# A nanobody against a nuclear transport factor 2 family protein

Our target was a nuclear transport factor 2 family protein from Bacillaceae: MDTIQEVLDQYYKSWNEGFKSKNGDDIRKYLSKSFIGFWGNSNLNHPEQYDYHYDINAVLQQYDENTEMTLEPLSITERNNGDEHIILGTKVSIINGSPAYAKCMFIWRREENNWKLLREFIEIEK

Our starting nanobody, numbered sequentially like the target, was: QVQLQESGGGLVQAGGSLRLSCAASGTIISDYNTGWYRQAPGKERELVASILFNGITNYADSVKGRFTISRDNAKNTVYLQMNSLKPEDTAVYYCAVLRGFPPSGSGGNSYWGQGTQVTVSS

A model of the two together, with the target as the first chain:
Amino acid sequence: MDTIQEVLDQYYKSWNEGFKSKNGDDIRKYLSKSFIGFWGNSNLNHPEQYDYHYDINAVLQQYDENTEMTLEPLSITERNNGDEHIILGTKVSIINGSPAYAKCMFIWRREENNWKLLREFIEIEK
Amino acid sequence: QVQLQESGGGLVQAGGSLRLSCAASGTIISDYNTGWYRQAPGKERELVASILFNGITNYADSVKGRFTISRDNAKNTVYLQMNSLKPEDTAVYYCAVLRGFPPSGSGGNSYWGQGTQVTVSS
Repeated sequence: MDTIQEVLDQYYKSWNEGFKSKNGDDIRKYLSKSFIGFWGNSNLNHPEQYDYHYDINAVLQQYDENTEMTLEPLSITERNNGDEHIILGTKVSIINGSPAYAKCMFIWRREENNWKLLREFIEIEK
Repeated sequence: QVQLQESGGGLVQAGGSLRLSCAASGTIISDYNTGWYRQAPGKERELVASILFNGITNYADSVKGRFTISRDNAKNTVYLQMNSLKPEDTAVYYCAVLRGFPPSGSGGNSYWGQGTQVTVSS
């Protein structure tokens, strides 16, 4: 079973390949069937909510093929007897050579012998 | 609620130019990614250009160097400047507010304009 750091590296690699292919099938494999995500910023009273079925291909189309996305973790906290990781960090995206930042929280859960992304909260910085 | 109104379409000869406008109400478009899509008869709707919340722009390969997307935050309006138009650019052009991630369920962008026809004659 891969470590949480190995899974994070693979997950962001799947996004970076997705920006080129415009195909999110490999990304969706990391999502829990119970996945719920939130996207927004503090100017919005109601952040956008999405689930396991969200249209990852439509997201990929918004960005150029050379977009690169990485996560800089601030903390990784175990809970639930090591079956879950809570990750706080900064998502860094290089888009047309320019950085964009978001403050993020993630919950990764062990499901059978795999880590799955259960929750994400993405607060974009302007 | 969010409303988007496109304008500026019309008939133009190949090689000509048009400028499309998309006036938004009910949201602050600089908080979102915003884009222009087009749909020709019998074809799927395709992204033409996007401008992200932080001002970064992206273009479909077919329009790079000919089209320019821009945003006027004071007017809450997005523009598409279309130069060197070709008959292949003939389509209905739609403005959309592009959320970073779409809402749960199927479908693309959540807020669309009514569309404006662009026709490029040979």

Every structure and binding effect here was predicted by computation, not measured.

## The aromatic contacts of CDR2 and CDR3

In round one, the predicted affinity of Leu52Ser + Phe101Tyr came out behind the starting design, our reference. The binder's Leu52 had rested against the target's Tyr63 and Ile95, and its Phe101 against Tyr50, Tyr54 and Val59. Both swaps brought hydroxyls to hydrophobic contacts, a possible cost, but the variant could not be placed reliably.

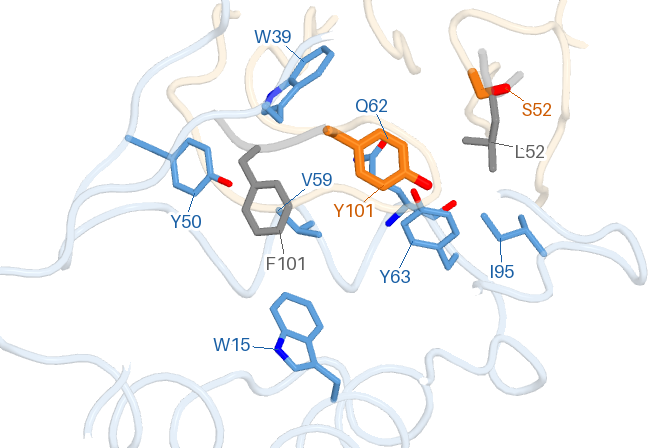
Phe101Tyr and Leu52Ser near target Tyr50, Val59, Tyr63 and Ile95, with old side chains gray, new ones orange and target residues blue. The close-ups each come from a single predicted structure, whose polar contacts are dashed; the text goes by what most predictions agree on, which may be fewer bonds.

Taken as a pair, Leu52Glu + Phe101Met appeared to disfavor predicted binding. Glutamate put a charge where leucine had met nonpolar surface, and methionine traded a flat ring for a flexible chain. With the pose again uncertain, either could have been responsible.

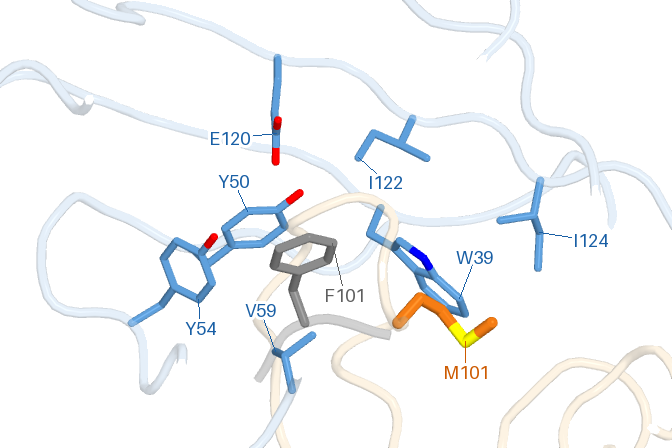
Phe101Met laid onto the earlier pose, near target Trp39, Tyr50, Tyr54 and Val59.

## The rim and the middle of CDR3

After Asn58Lys + Asn109Phe, the binder was expected to bind tighter, and this became the reference. Its Asn58 had hydrogen-bonded to the target's Asn96 and Gln62 backbone; lysine reached the Gln61 backbone instead. Position 109, previously without a steady partner, now packed against the target's Glu48. The pose also shifted, bringing the binder's Phe53 onto target Ile95 and Ala100, so added nonpolar contact may have outweighed the lost hydrogen bonds.

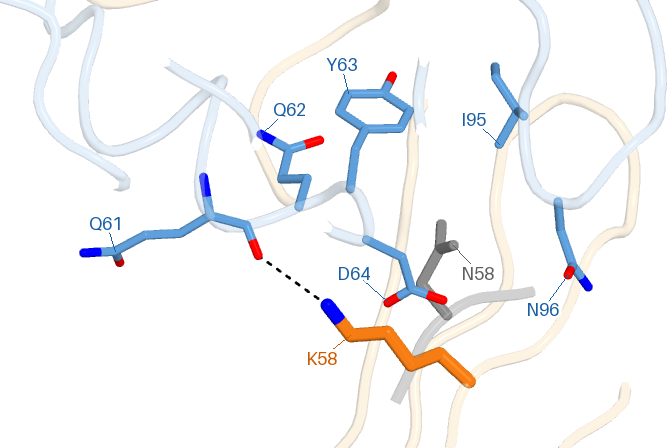
Asn58Lys near target Gln61, Gln62, Asp64 and Asn96.

The computed affinity of Gly100Lys + Pro102Leu fell behind this reference. The binder's Gly100 had made a backbone hydrogen bond to target Tyr63. Pro102 had nestled among the target's Trp15, Phe19, Val59 and Tyr63, its backbone bonding to Lys91. No dependable pose emerged, but replacing glycine and proline could well have changed the loop's shape.

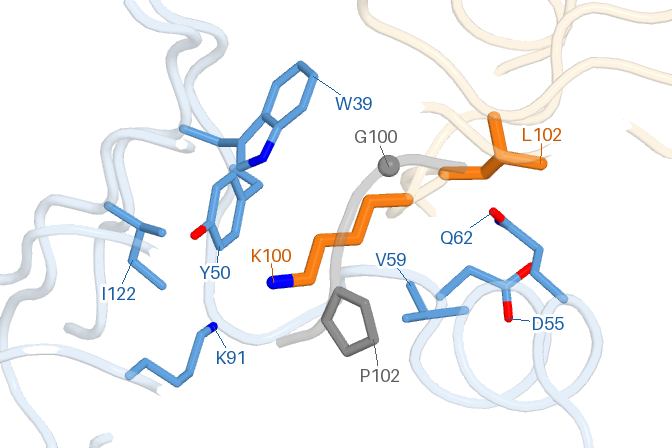
Pro102Leu and Gly100Lys laid onto the earlier pose, near target Trp39, Val59, Gln62 and Lys91.

Together, Leu52Gln + Ser104Asp appeared to strongly disfavor modelled binding. The binder's Leu52 had touched target Tyr63, and its Ser104 target Trp39. Both aromatic partners were offered something more polar, though without a trustworthy pose that explanation remained a guess.

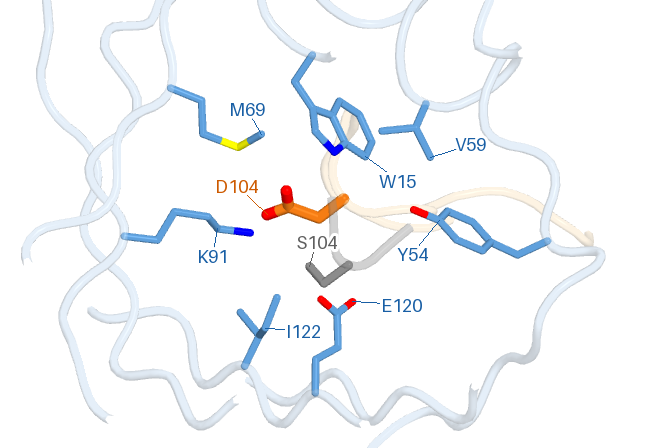
Ser104Asp laid onto the earlier pose, near target Trp15, Lys91, Glu120 and Ile122.

## CDR1 and the tip of CDR3

With Asp31Phe + Tyr32Phe, the binder was predicted to bind more loosely. Its Asp31 had made a hydrogen bond to target Asn41 and a salt bridge to Lys126, while Tyr32 lay against Trp39 and bonded to Glu48. Phenylalanine side chains can make none of those polar bonds, a plausible cause, although the variant's placement was unresolved.

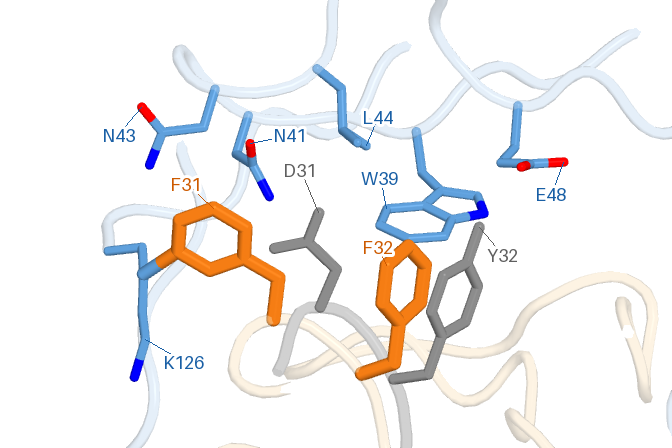
Asp31Phe and Tyr32Phe near target Trp39, Asn41, Glu48 and Lys126.

The predicted affinity of Pro103Gly + Gly107Asn came out far ahead, making it the reference. The binder's Pro103 had packed against target Trp15 and Ile122, whereas glycine only brushed that pocket. Position 107 went from grazing target Tyr54 to packing against Tyr50, pairing backbones with Gln49 and hydrogen-bonding to the Asp51 backbone. Perhaps a suppler loop could settle along this strand, but neither swap was tested alone.

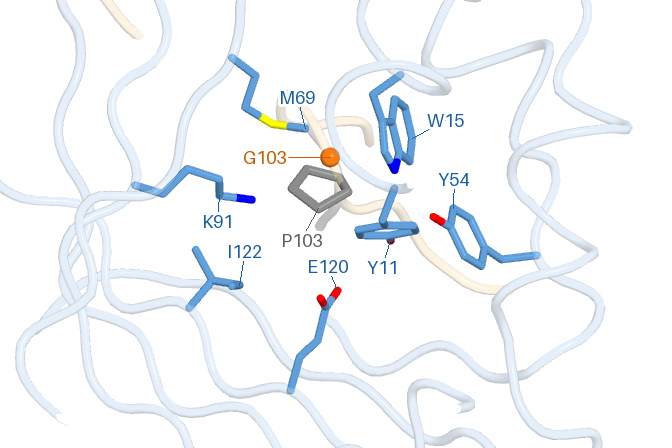
Pro103Gly near target Trp15, Met69, Lys91 and Ile122.

In combination, Tyr32Leu + Phe53Tyr appeared to weaken predicted binding greatly. The binder's Leu32 still reached target Trp39 but lost the tyrosine's packing and hydrogen bond with Glu48. Tyr53 left the target's Ile95 and Ala100 for Ile124, perhaps because a hydroxyl suited that nonpolar patch poorly. Hydrogen bonds from the binder's Asp31 and Asn107 disappeared too.

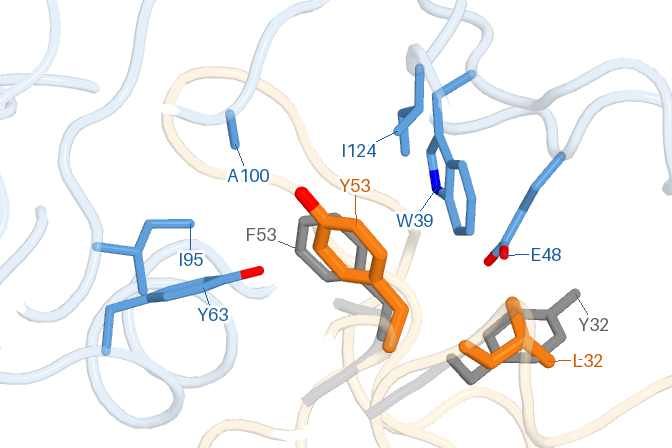
Phe53Tyr and Tyr32Leu near target Trp39, Glu48, Ile95, Ala100 and Ile124.

After Ser104Gly + Gly108Ser, the binder was expected to hold tighter, and both swaps entered the reference. Its Ser104 had hydrogen-bonded to the target's Tyr50, Lys91 and Glu120; glycine made only glancing contact. Position 108 had no steady partner before or after. These local contacts did not explain the gain, but the binder's Phe109 now lay against target Ala58, Val59 and Gln62, suggesting a useful rearrangement of the loop.

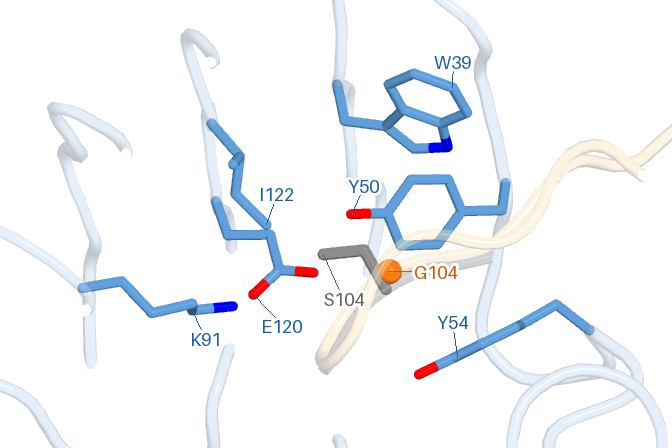
Ser104Gly near target Trp39, Tyr50, Lys91 and Glu120.

## CDR3 inside the pocket

The modelled affinity of Gly100Arg + Pro102Val came out far behind the reference. The binder's Arg100 leaned on target Trp39 and gave up glycine's backbone bond to Tyr63. Pro102 had fitted among the target's Tyr63, Met69, Ser93 and Ile95 and bonded to Lys91; valine merely skimmed Val59 and Ile122. The loop seemed to have been unseated.

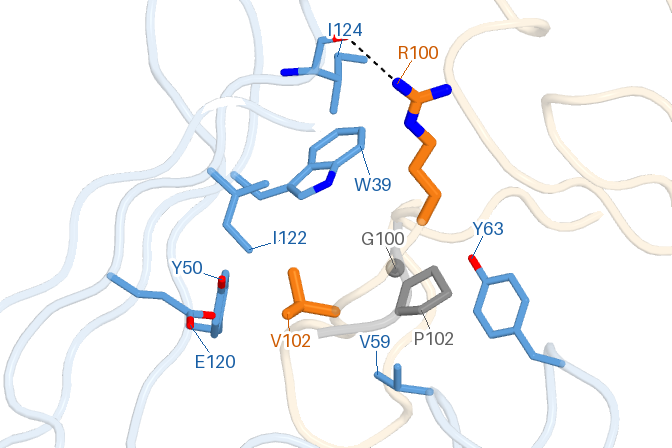
Pro102Val and Gly100Arg near target Trp39, Val59, Tyr63 and Ile122, with the old binder laid onto the new pose.

As a pair, Gly100Ile + Pro102Val also appeared to strongly disfavor predicted binding. This time the binder's Val102 kept proline's contacts and added others, so poor packing there could not explain both rounds. Ile100 met target Val59 and Gln62 but lost glycine's bond to Tyr63, and the binder's Phe53, Phe101 and Phe109 each lost a partner. Loop geometry may have mattered more than local packing.

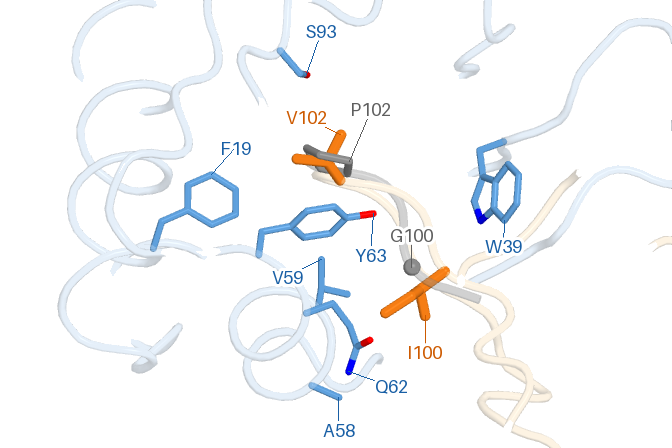
Pro102Val and Gly100Ile near target Phe19, Val59, Gln62, Tyr63 and Ser93.

After Gly103Arg + Asn107Lys, the binder was expected to bind much more loosely. Its Gly103 had sat lightly in the pocket near target Trp15, Met69 and Lys91; arginine, perhaps too bulky, ended up grazing Gln49, Tyr54 and Asp55. Lys107 kept none of asparagine's hold on the target's Gln49 to Asp51 strand, and the pose shifted.

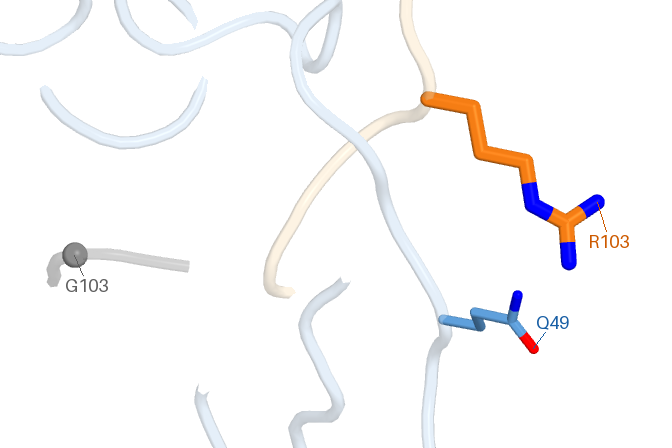
Gly103Arg near target Gln49, with the old binder laid onto the new pose.

The computed affinity of Lys58Asn + Asn107Gly, which restored starting residues, fell far behind. In the reference, the binder's Lys58 formed a salt bridge with target Asp64, whereas the shorter, neutral asparagine hardly reached Gln62. Gly107 left the target strand and drifted toward Ala58, Val59 and Gln62. Either lost attachment could have contributed.

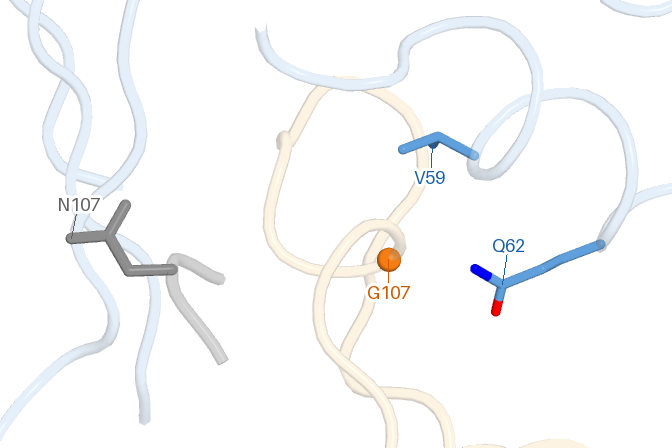
Asn107Gly near target Val59 and Gln62, with the old binder laid onto the new pose.

Jointly, Arg99Glu + Phe101Leu appeared to cost a great deal of predicted binding. The binder's Arg99 had formed a salt bridge with target Glu48; glutamate, now like-charged, hydrogen-bonded to Trp39 and Gln62 instead. Phe101 had spanned the target's Trp39, Ala102, Ile122 and Ile124. The smaller leucine kept only Ile124, and a new backbone bond to Tyr63 evidently did not compensate.

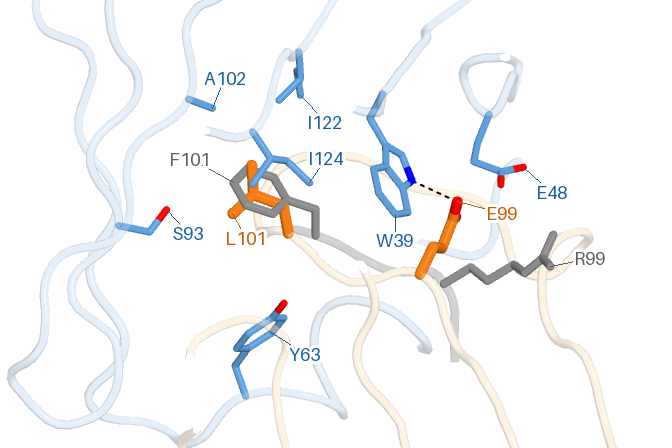
Phe101Leu and Arg99Glu near target Trp39, Glu48, Ala102, Ile122 and Ile124.

With Gly100Ala + Gly105Ser, the binder was predicted to hold far more weakly. Its glycines had made backbone hydrogen bonds to target Tyr63 and Trp39, respectively, and both replacements managed only faint contact. Even such small side chains may have been too much, since glycine fits close quarters and adopts backbone angles that other residues resist.

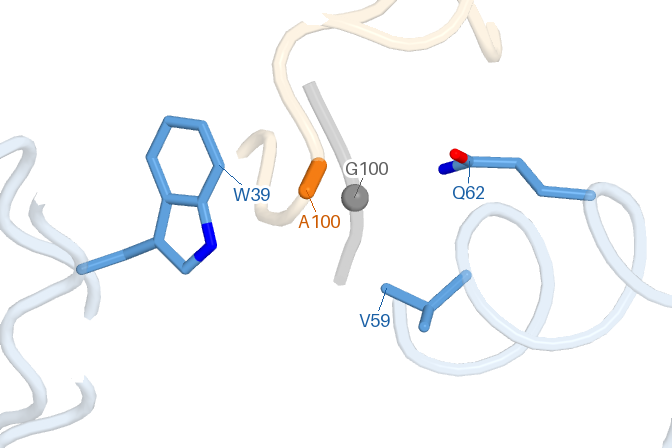
Gly100Ala near target Trp39, Val59 and Gln62.

## CDR3 along the target's strand and helix

The predicted affinity of Gly104Val + Phe109Val came out far behind. Where the binder's Gly104 had scarcely touched, valine packed against target Trp39, Tyr50 and Ile122, yet Phe101 lost its own contact with Ile122, possibly through crowding. Val109 lost phenylalanine's hold on the target helix at Ala58, Val59 and Gln62, presumably for lack of reach.

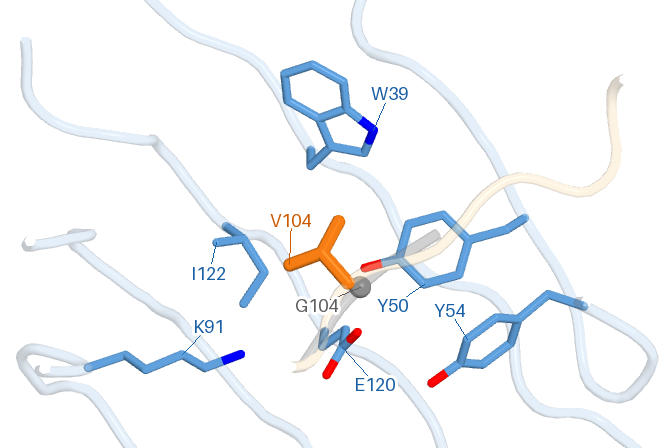
Gly104Val near target Trp39, Tyr50 and Ile122.

Taken together, Ser106Leu + Asn107Tyr appeared to strongly disfavor modelled binding. The binder's Leu106 could not replace serine's hydrogen bond to target Glu48. Tyr107 packed against the target's Tyr50 and Asp51 but lacked asparagine's bonds to that strand, and the binder's Phe109 came off the helix. Bulk seemed a poor substitute for well-placed polar groups.

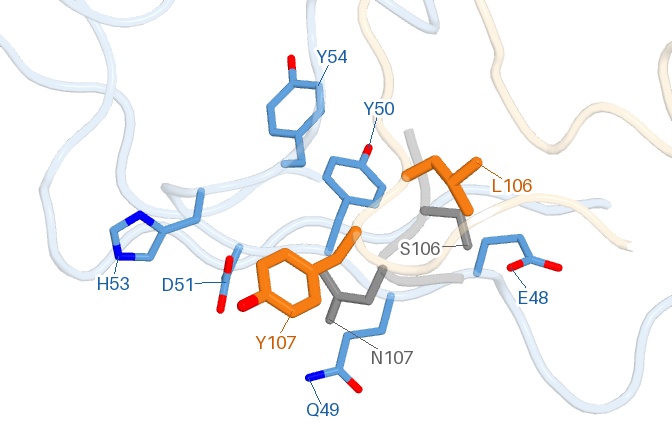
Asn107Tyr and Ser106Leu near target Glu48, Gln49, Tyr50 and Asp51.

After Asn107Gly + Phe109Ser, the binder was expected to bind more loosely. Its Gly107 kept the backbone pairing with target Gln49 but lost the contacts with Tyr50 and Asp51, while Ser109 found no steady partner on the helix. Both side chains had shrunk, which probably left this stretch less well anchored.

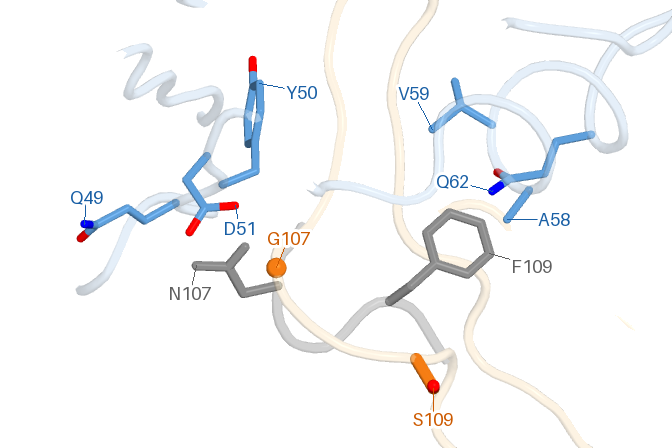
Asn107Gly and Phe109Ser near target Gln49, Tyr50, Asp51, Ala58, Val59 and Gln62.

## What the target wanted

The best design was the round nine reference, carrying Asn58Lys + Pro103Gly + Ser104Gly + Gly107Asn + Gly108Ser + Asn109Phe. It had a confidently modelled interface and was predicted to bind far better than the start.

Its sequence was: QVQLQESGGGLVQAGGSLRLSCAASGTIISDYNTGWYRQAPGKERELVASILFNGITKYADSVKGRFTISRDNAKNTVYLQMNSLKPEDTAVYYCAVLRGFPGGGSNSFSYWGQGTQVTVSS

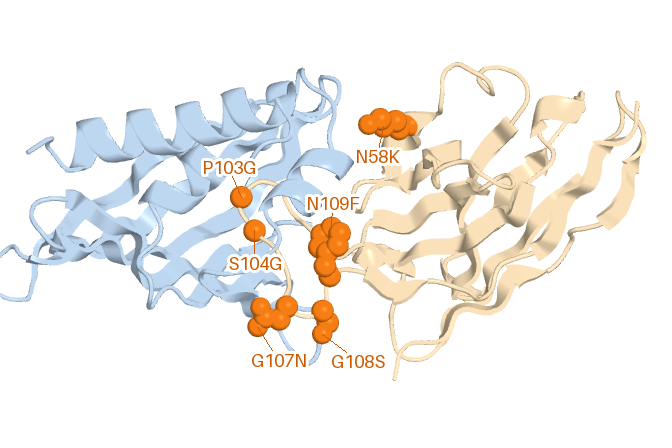
The whole final complex, with the target pale blue, the binder pale orange and side chains that differ from the start as orange spheres.

Because swaps came in pairs, the lesson for any single position remained an inference. The predictions favored a CDR3 that entered the pocket with little bulk: glycines at 100, 103, 104 and 105, with Pro102 seated by the target's Tyr63, Met69 and Ile95. Around it they favored hydrophobic anchors, with the binder's Phe101 on target Trp39, Ile122 and Ile124, its Phe109 on the Ala58 to Gln62 helix, and its Leu52 and Phe53 by Tyr63.

At the edges, they favored matched polar groups. The binder's Arg99, Tyr32 and Ser106 converged on target Glu48, Lys58 paired with Asp64, Asp31 with Asn41, and Asn107 with the Gln49 to Asp51 strand. The changes to avoid, by these predictions, were adding side chains to those glycines, replacing Pro102, shrinking the hydrophobic anchors or making them polar, and removing hydrogen bonds or complementary charges at the rim.